The starting design is a 68-residue minibinder that lays its first helix across its target, with its second helix supporting one edge. The target is a SUKH-4 immunity protein of a Pseudonocardiaceae toxin-antitoxin system.

Target sequence: MTRYTEHQVAVIDNPAARATLTSTGLPDTDAVSFRAAPTITAWDRDPDYAVLGFWNLDEIPVVVHRAEGSVFTAPPWSDEMDPLNASVAAFADSLAAVEGAKPLSKARYGTNANAGDQVHALLRAIDAETLADPYSFWQAVVDDIKSGVYV

Starting binder: MSPRERNHLAFRIWRRVVVLNLGSVADPAERAAFLAFLRERLREPDRLDPGEPDRGAEILAEFRRAAA

Here is the predicted structure of the unmutated complex.
């Protein structure tokens, strides 16, 4: 769990996003291979956004709109960002939900499909819009759980 | 394929390659070069086709042959 000081999140204007980062923080676990940034800084590619952290060995930025508080995944192979979560709180809750669902094993869930269905339900309860999109990052995580990548 | 569909496929390929194979690349310079190679190829992820197991290992082997 990475909790931030007010100074470390000064770049974020959205009050709810600042409150989440200074109180709850971001998971400092390897849930879906996320690494929280040690300090929140404006994103070099578009300074309307700030970097919260990275997926997968620091290769894929996770960014938050500084004013609006919405969260995006920004794959380096694309000029387009993908919506991730409506808020930093929803993003933090989603990371925690997937971590709490581990182990994603057949011993716990019976099948990979059941594991994926359970994670889908947890994520949808937190942020329904991100799971309404069949091509969102979180839907890709669910699809990979169902195919056995996370076991 | 729309940009959203393309990113969805690219994320799935990236996870298979990085999660399953990159840990075996010890040299930091080789790792950085491979990730740059992969990022460029993921602009057209349908050409990589995530298909069956071991496609990630085949992509790494392709990189090493091209770098030789």
């Amino acid at each position: 769990m990475t909790r931030y000081t007010e100074h470390q999140v000064a770049v974020i204007d959205n009050p709810a996003a600042r409150a989440t980062l200074t109180s709850t923080g971001l998971p400092d676990t390897d849930a879906v291979s996320f690494r929280a940034a040690p300090t929140i800084t404006a994103w070099d590619r578009d300074p309307d956004y700030a970097v919260l952290g990275f997926w997968n060995l620091d290769e894929i930025p996770v960014v938050v709109h500084r004013a609006e508080g919405s969260v995006f995944t920004a794959p380096p192979w694309s000029d387009e960002m993908d919506p991730l979560n409506a808020s930093v709180a929803a993003f933090a809750d989603s990371l925690a939900a997937v971590e709490g669902a581990k182990p994603l094993s057949k011993a716990r869930y019976g099948t990979n499909a059941n594991a994926g269905d359970q994670v889908h339900a947890l994520l949808r309860a937190i942020d329904a819009e991100t799971l309404a999109d069949p091509y969102s990052f979180w839907q890709a995580v669910v699809d990979d759980i169902k195919s056995g990548v996370y076991v | 394929m729309s940009p959203r569909e393309r990113n969805h496929l690219a994320f799935r390929i990236w996870r298979r390659v990085v999660v399953l194979n990159l840990g075996s690349v010890a040299d930091p310079a080789e790792r950085a070069a491979f990730l740059a190679f992969l990022r460029e190829r993921l602009r057209e992820p349908d050409r990589l086709d995530p298909g069956e197991p071991d496609r990630g290992a085949e992509i790494l082997a392709e990189f090493r042959r091209a770098a030789a």

On the binder's first helix, F11 and W14 rest against target I60, W77 and their neighbours, while R4, R12 and R15 form salt bridges with target aspartates. From the second helix, L42 and R43 also meet target W77. Every structure and outcome here is computed, and none comes from an experiment.

Imagine a binder that differs from the start only by N7Q. How would its affinity compare?

Prediction: Higher, and it becomes the running best. On the first helix, N7 hydrogen-bonds to target S78 and D82, whereas glutamine bonds to target W77. Its extra length may be what brings that partner within reach.

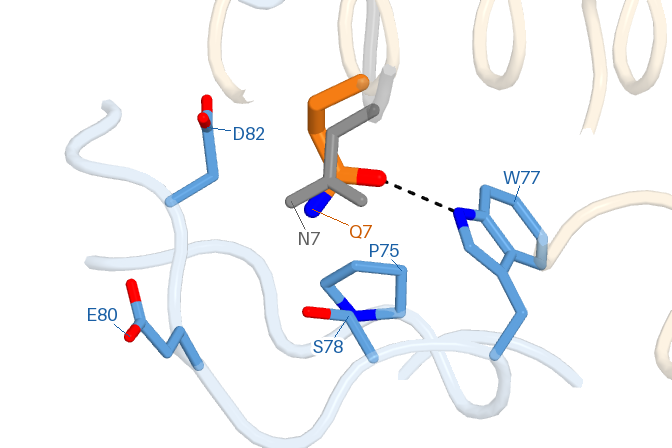
N7Q beside target W77, S78 and D82, with the old side chain gray, the new one orange and target residues blue. These views use one predicted model apiece and draw its polar contacts as dashes; only those that persist from model to model count as bonds in the text.

What verdict would you give Q7S?

Prediction: Unfavourable; binding goes down, so Q7 stays. The short serine bonds to target D82 instead of W77, supporting the idea that the tryptophan is the more useful partner.

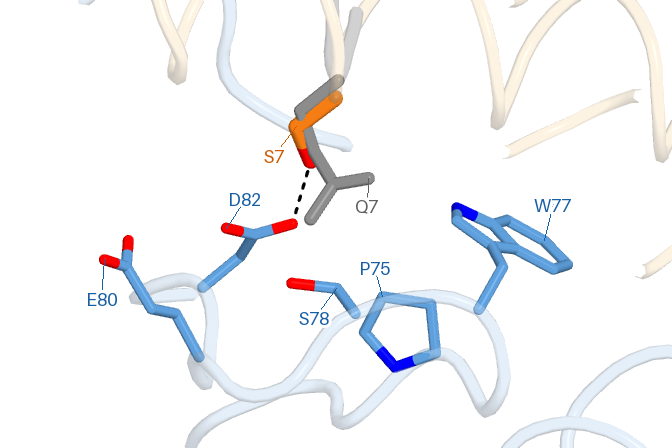
Q7S beside target W77, S78 and D82.

Should we expect L35I to boost binding?

Prediction: No, expect about the same, and L35 remains. Either side chain leans from the second helix onto target E59, as befits residues of matching size and similar chemistry.

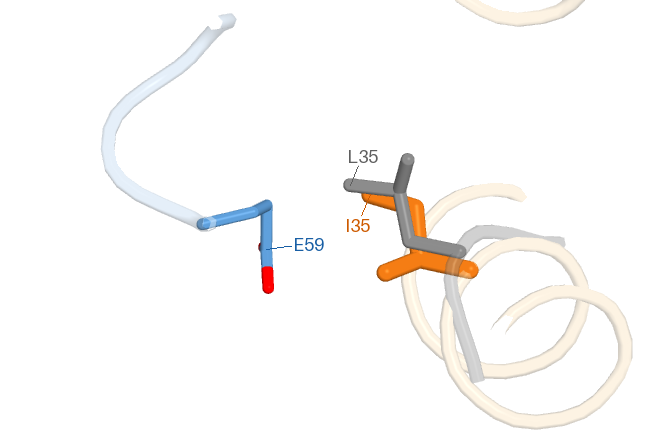
L35I next to target E59.

Does a variant with R12E and R43L outperform the running best?

Prediction: No, it underperforms. On the first helix, R12's salt bridge with target D144 gives way to two negative charges close together. On the second, L43 makes fuller contact with target W77 than arginine does. Repulsion is a plausible cause, although this round does not separate the changes.

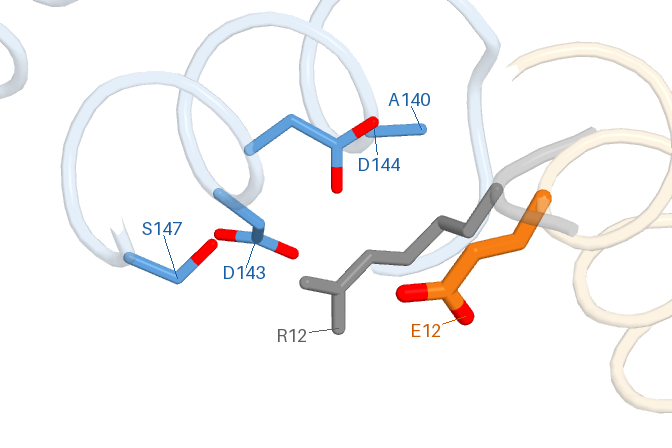
R12E near target D143, D144 and S147.

What happens when the binder carries R12E and R43E?

Prediction: Binding probably deteriorates sharply. Neither glutamate can be placed reliably, so their contacts are unknown. Turning two positive charges negative may simply suit this acidic surface poorly.

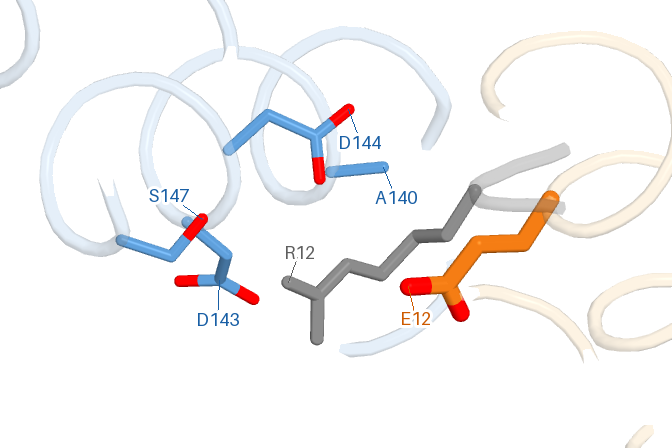
R12E with target A140, D143 and D144.

True or false: H8Y with L20F would cost the binder some binding.

Prediction: False; it gains, and both first-helix changes join the running best. Y8 keeps histidine's contacts with target Y135 and A140 and its hydrogen bond to target D143, and now also lies against that aspartate. F20 settles onto target V149, which leucine only grazes. Either larger side chain could be improving the fit.

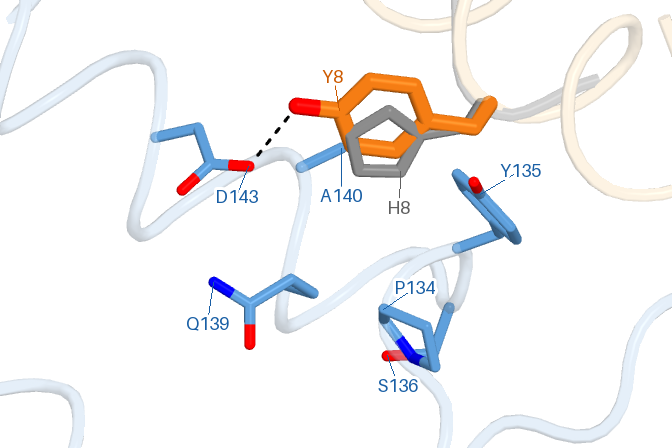
H8Y among target Y135, A140 and D143.

Suppose the only change to the running best is F11H. How would affinity compare?

Prediction: Roughly unchanged, and F11 is kept. Histidine still touches target P75, W77 and F137, loses target T73, and hydrogen-bonds to target D82. The polar bond may offset the smaller ring.

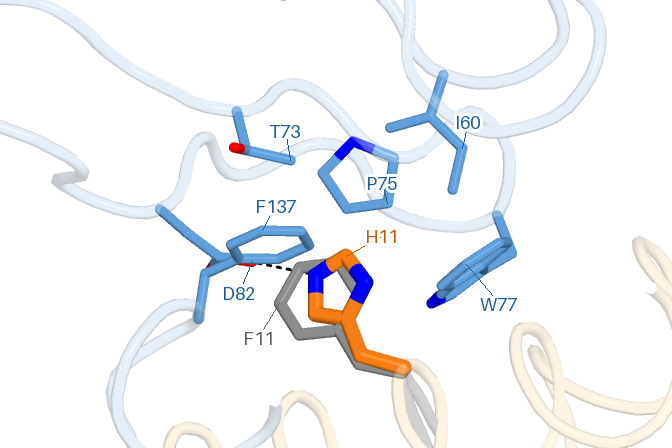
F11H among target P75, W77, D82 and F137.

How would you judge R16Y together with L42F?

Prediction: Strongly unfavourable; binding falls far. Position 16, on the first helix, still meets target V149, and position 42 still meets target W77. Binder V19 loses touch with target V149, but the contacts hardly explain so large a drop.

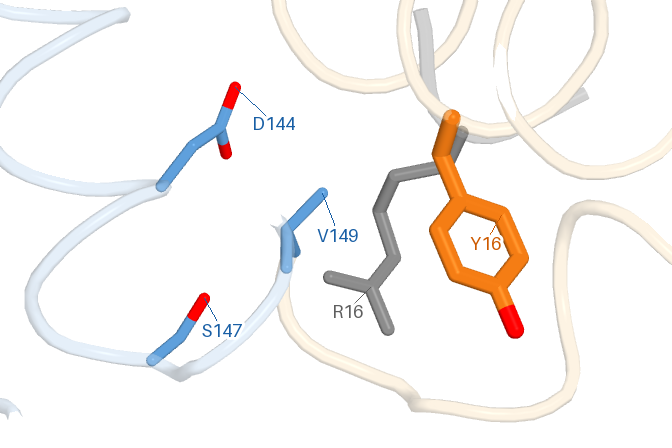
R16Y near target D144, S147 and V149.

Would you expect a boost from L22I with L42K?

Prediction: No, expect a steep decline. In the running best, L22 on the first helix only brushes target L57, while L42 rests on target W77. The variant has no dependable pose. Replacing a hydrophobic partner of that ring with a charge is a possible cause, though L22I cannot be excluded.

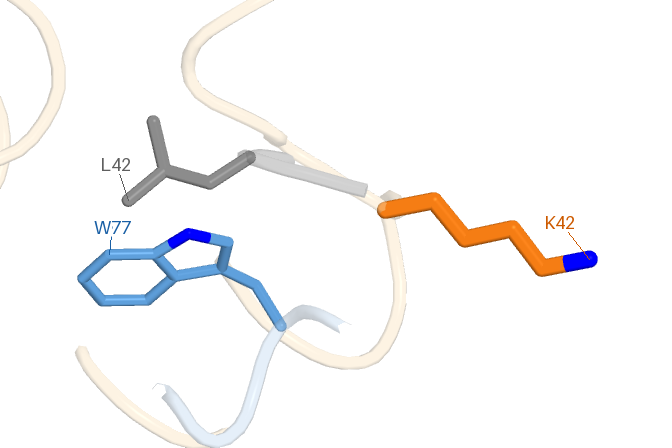
L42K beside target W77, with the variant laid onto the earlier design's pose.

Is it correct that Q7R with R12A beats the running best?

Prediction: Incorrect; it does far worse. R7 gains a salt bridge with target D82 but gives up glutamine's hydrogen bonds, which in the running best reach target W77 and S78. A12 loses arginine's hold on target D143, D144 and S147. The new contacts apparently cannot repay those losses.

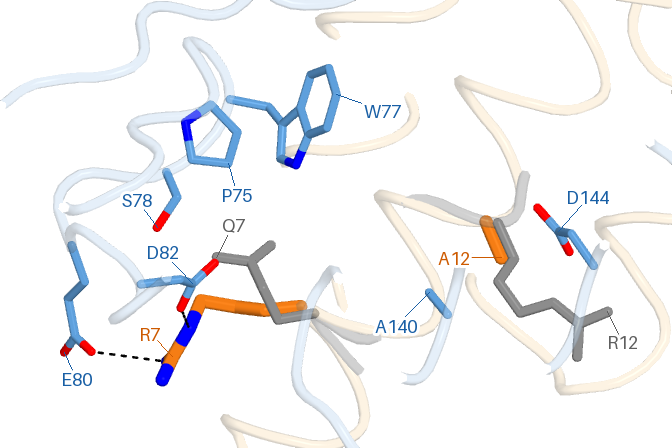
Q7R and R12A with target W77, S78, D82 and D144.

What becomes of binding with Y8H and F11R?

Prediction: It probably deteriorates greatly. H8 lacks tyrosine's contacts with target D143. R11 forms a salt bridge with target D82 but leaves target T73, P75 and W77. Even on an acidic target, added positive charge seems a poor substitute for well-seated rings.

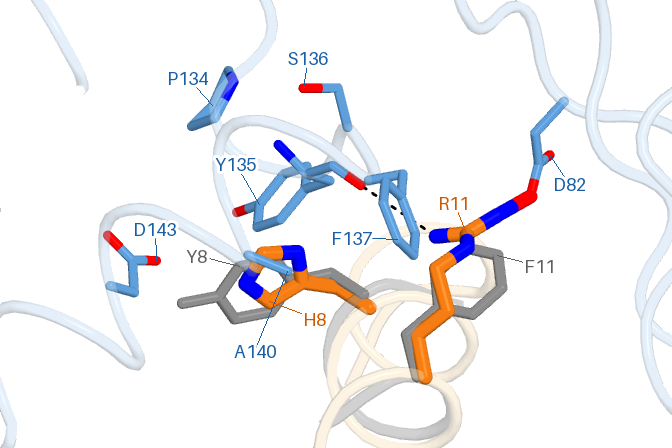
F11R and Y8H with target D82, Y135, F137 and D143.

True or false: L35R with R43Q would weaken binding.

Prediction: True, some binding is lost. R35 adds a salt bridge with target E59. Q43 bonds to the backbone of target W77, but loses arginine's packing there and its bond to the backbone of target P76. That loss may outweigh the bridge, or position 35 may prefer a hydrophobic residue.

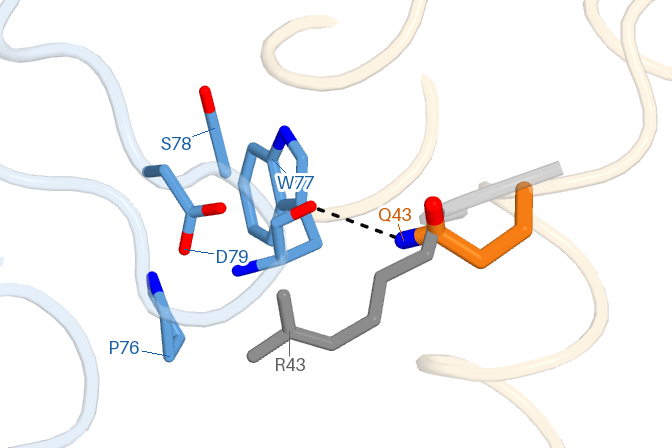
R43Q beside target P76, W77 and S78.

Picture the running best with Y8L alone. Where would its affinity stand?

Prediction: Much lower. Tyrosine lies against target Y135 and A140 and bonds to target D143, while the leucine variant's placement is uncertain. Both tyrosine and histidine offer a flat ring and a hydrogen-bonding group, and leucine's lack of either may be the trouble.

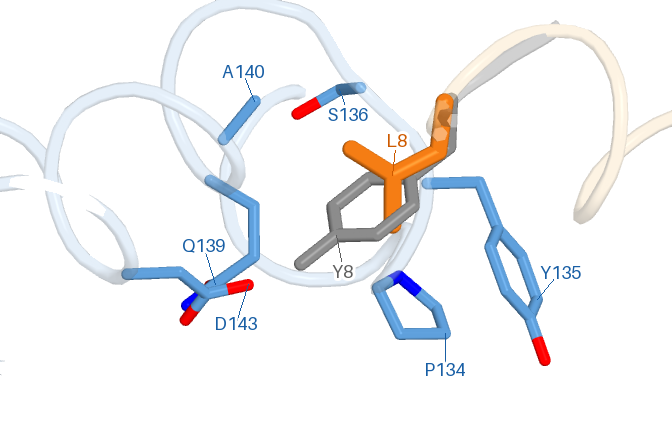
Y8L near target Y135, A140 and D143.

What is your verdict on L48V with D49S?

Prediction: Favourable; binding goes up, and this becomes the running best. Both positions lie in a binder loop, with no lasting target contact before or after. Binder R16 gains a salt bridge with target D144, but that also appears in losing variants, so the contacts leave the gain unexplained.

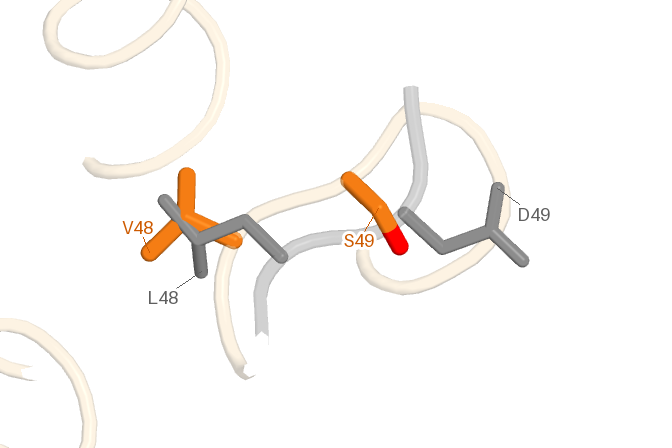
L48V and D49S, with no target residue near enough to draw.

Should F11H with F34L raise binding?

Prediction: No, expect a decline. H11 again bonds to target D82, while binder R15 loses its contacts with target Y150. Position 34, on the second helix, has no steady target contact either way. Since F11H alone is neutral in an earlier round, F34L or the combination may disturb the binder's own packing.

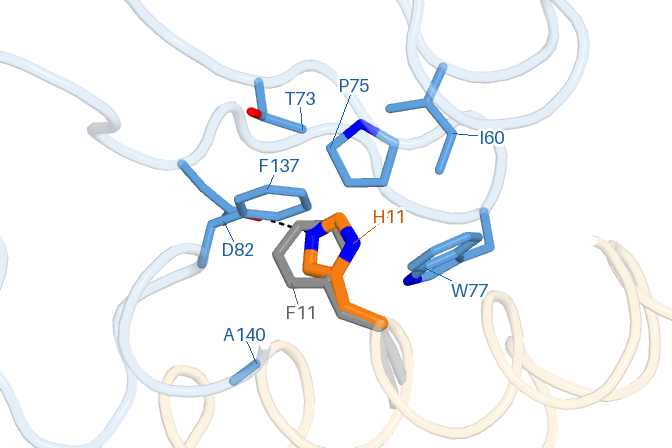
F11H among target I60, W77, D82 and F137.

Is it fair to say that R16V with R43F outperforms the running best?

Prediction: No, it falls far short. V16 still touches target V149 but loses the salt bridge to target D144 and the hydrogen bond to target S147. F43 rests on target W77 without arginine's bonds to the target backbone. Hydrophobic contact alone seems insufficient at one or both sites.

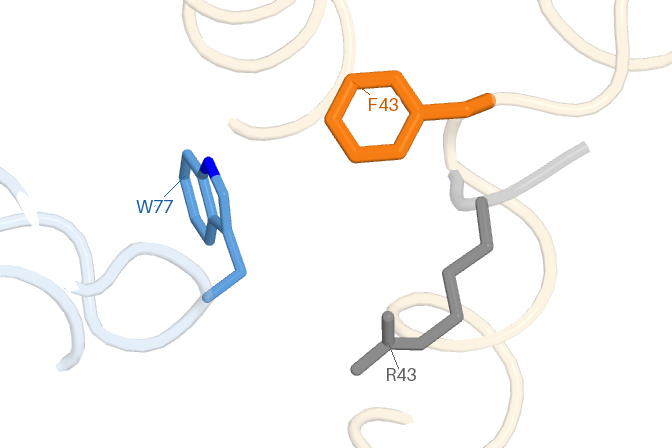
R43F beside target W77, with the old binder laid onto the new pose.

How does binding respond to R39K with L42H?

Prediction: It probably drops steeply. These second-helix positions still touch target P76 and W77 respectively, but lysine loses R39's salt bridge with target E59. Its shorter reach, histidine's polarity or both could be responsible.

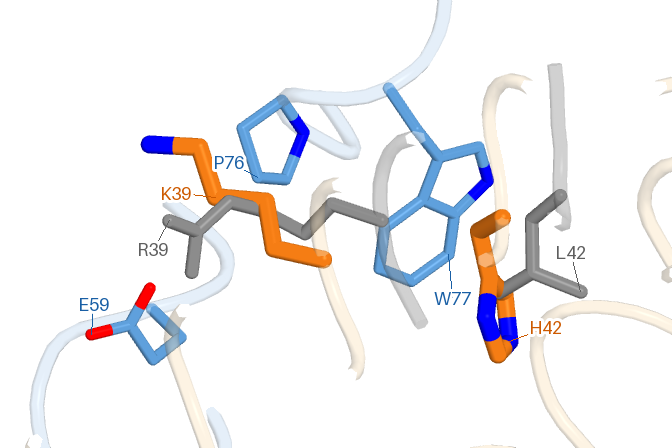
R39K and L42H with target E59, P76 and W77.

True or false: A10R with W14R would cost binding.

Prediction: True, and the loss is large. In the running best, the small A10 on the first helix sits against target W77, and W14 spans target N56, E59, I60 and W77. No trustworthy pose emerges for the variant, so crowding and lost aromatic packing are only plausible explanations.

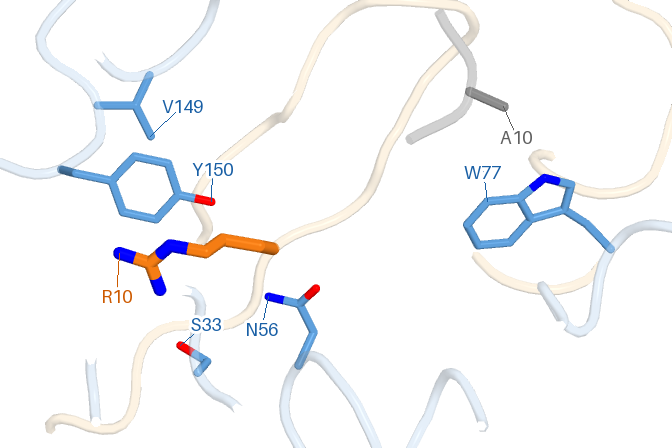
A10R near target N56, W77 and Y150, with the variant laid onto the earlier design's pose.

The best design overall carries N7Q, H8Y, L20F, L48V and D49S. It is predicted to bind far better than the start, with a confidently modelled interface.

Final binder: MSPRERQYLAFRIWRRVVVFNLGSVADPAERAAFLAFLRERLREPDRVSPGEPDRGAEILAEFRRAAA

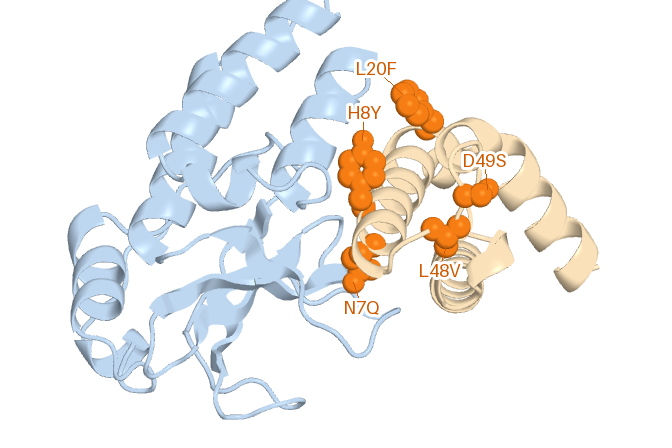
The final complex, with the target pale blue, the binder pale orange and side chains that differ from the start as orange spheres.

What, then, does this target want? The predictions favour a first helix with an aromatic centre: tyrosine at 8, phenylalanine or histidine at 11, and tryptophan at 14. Glutamine at 7 reaches target W77 and S78, and F20 covers target V149. Around these, binder arginines meet target acids: R4 pairs with target D82 and D133, R12, R15 and R16 with target D144, and R39 with target E59. Binder A10, L42 and R43 gather around target W77, supplying a small side chain, an aliphatic one and a hydrogen-bond donor.

The predictions disfavour serine at binder position 7 and leucine at 8. On the less direct evidence of paired changes, they also disfavour an acid facing target D144, replacing L42 or the arginines at 12, 16, 39 and 43, and trading the central rings for extra positive charge.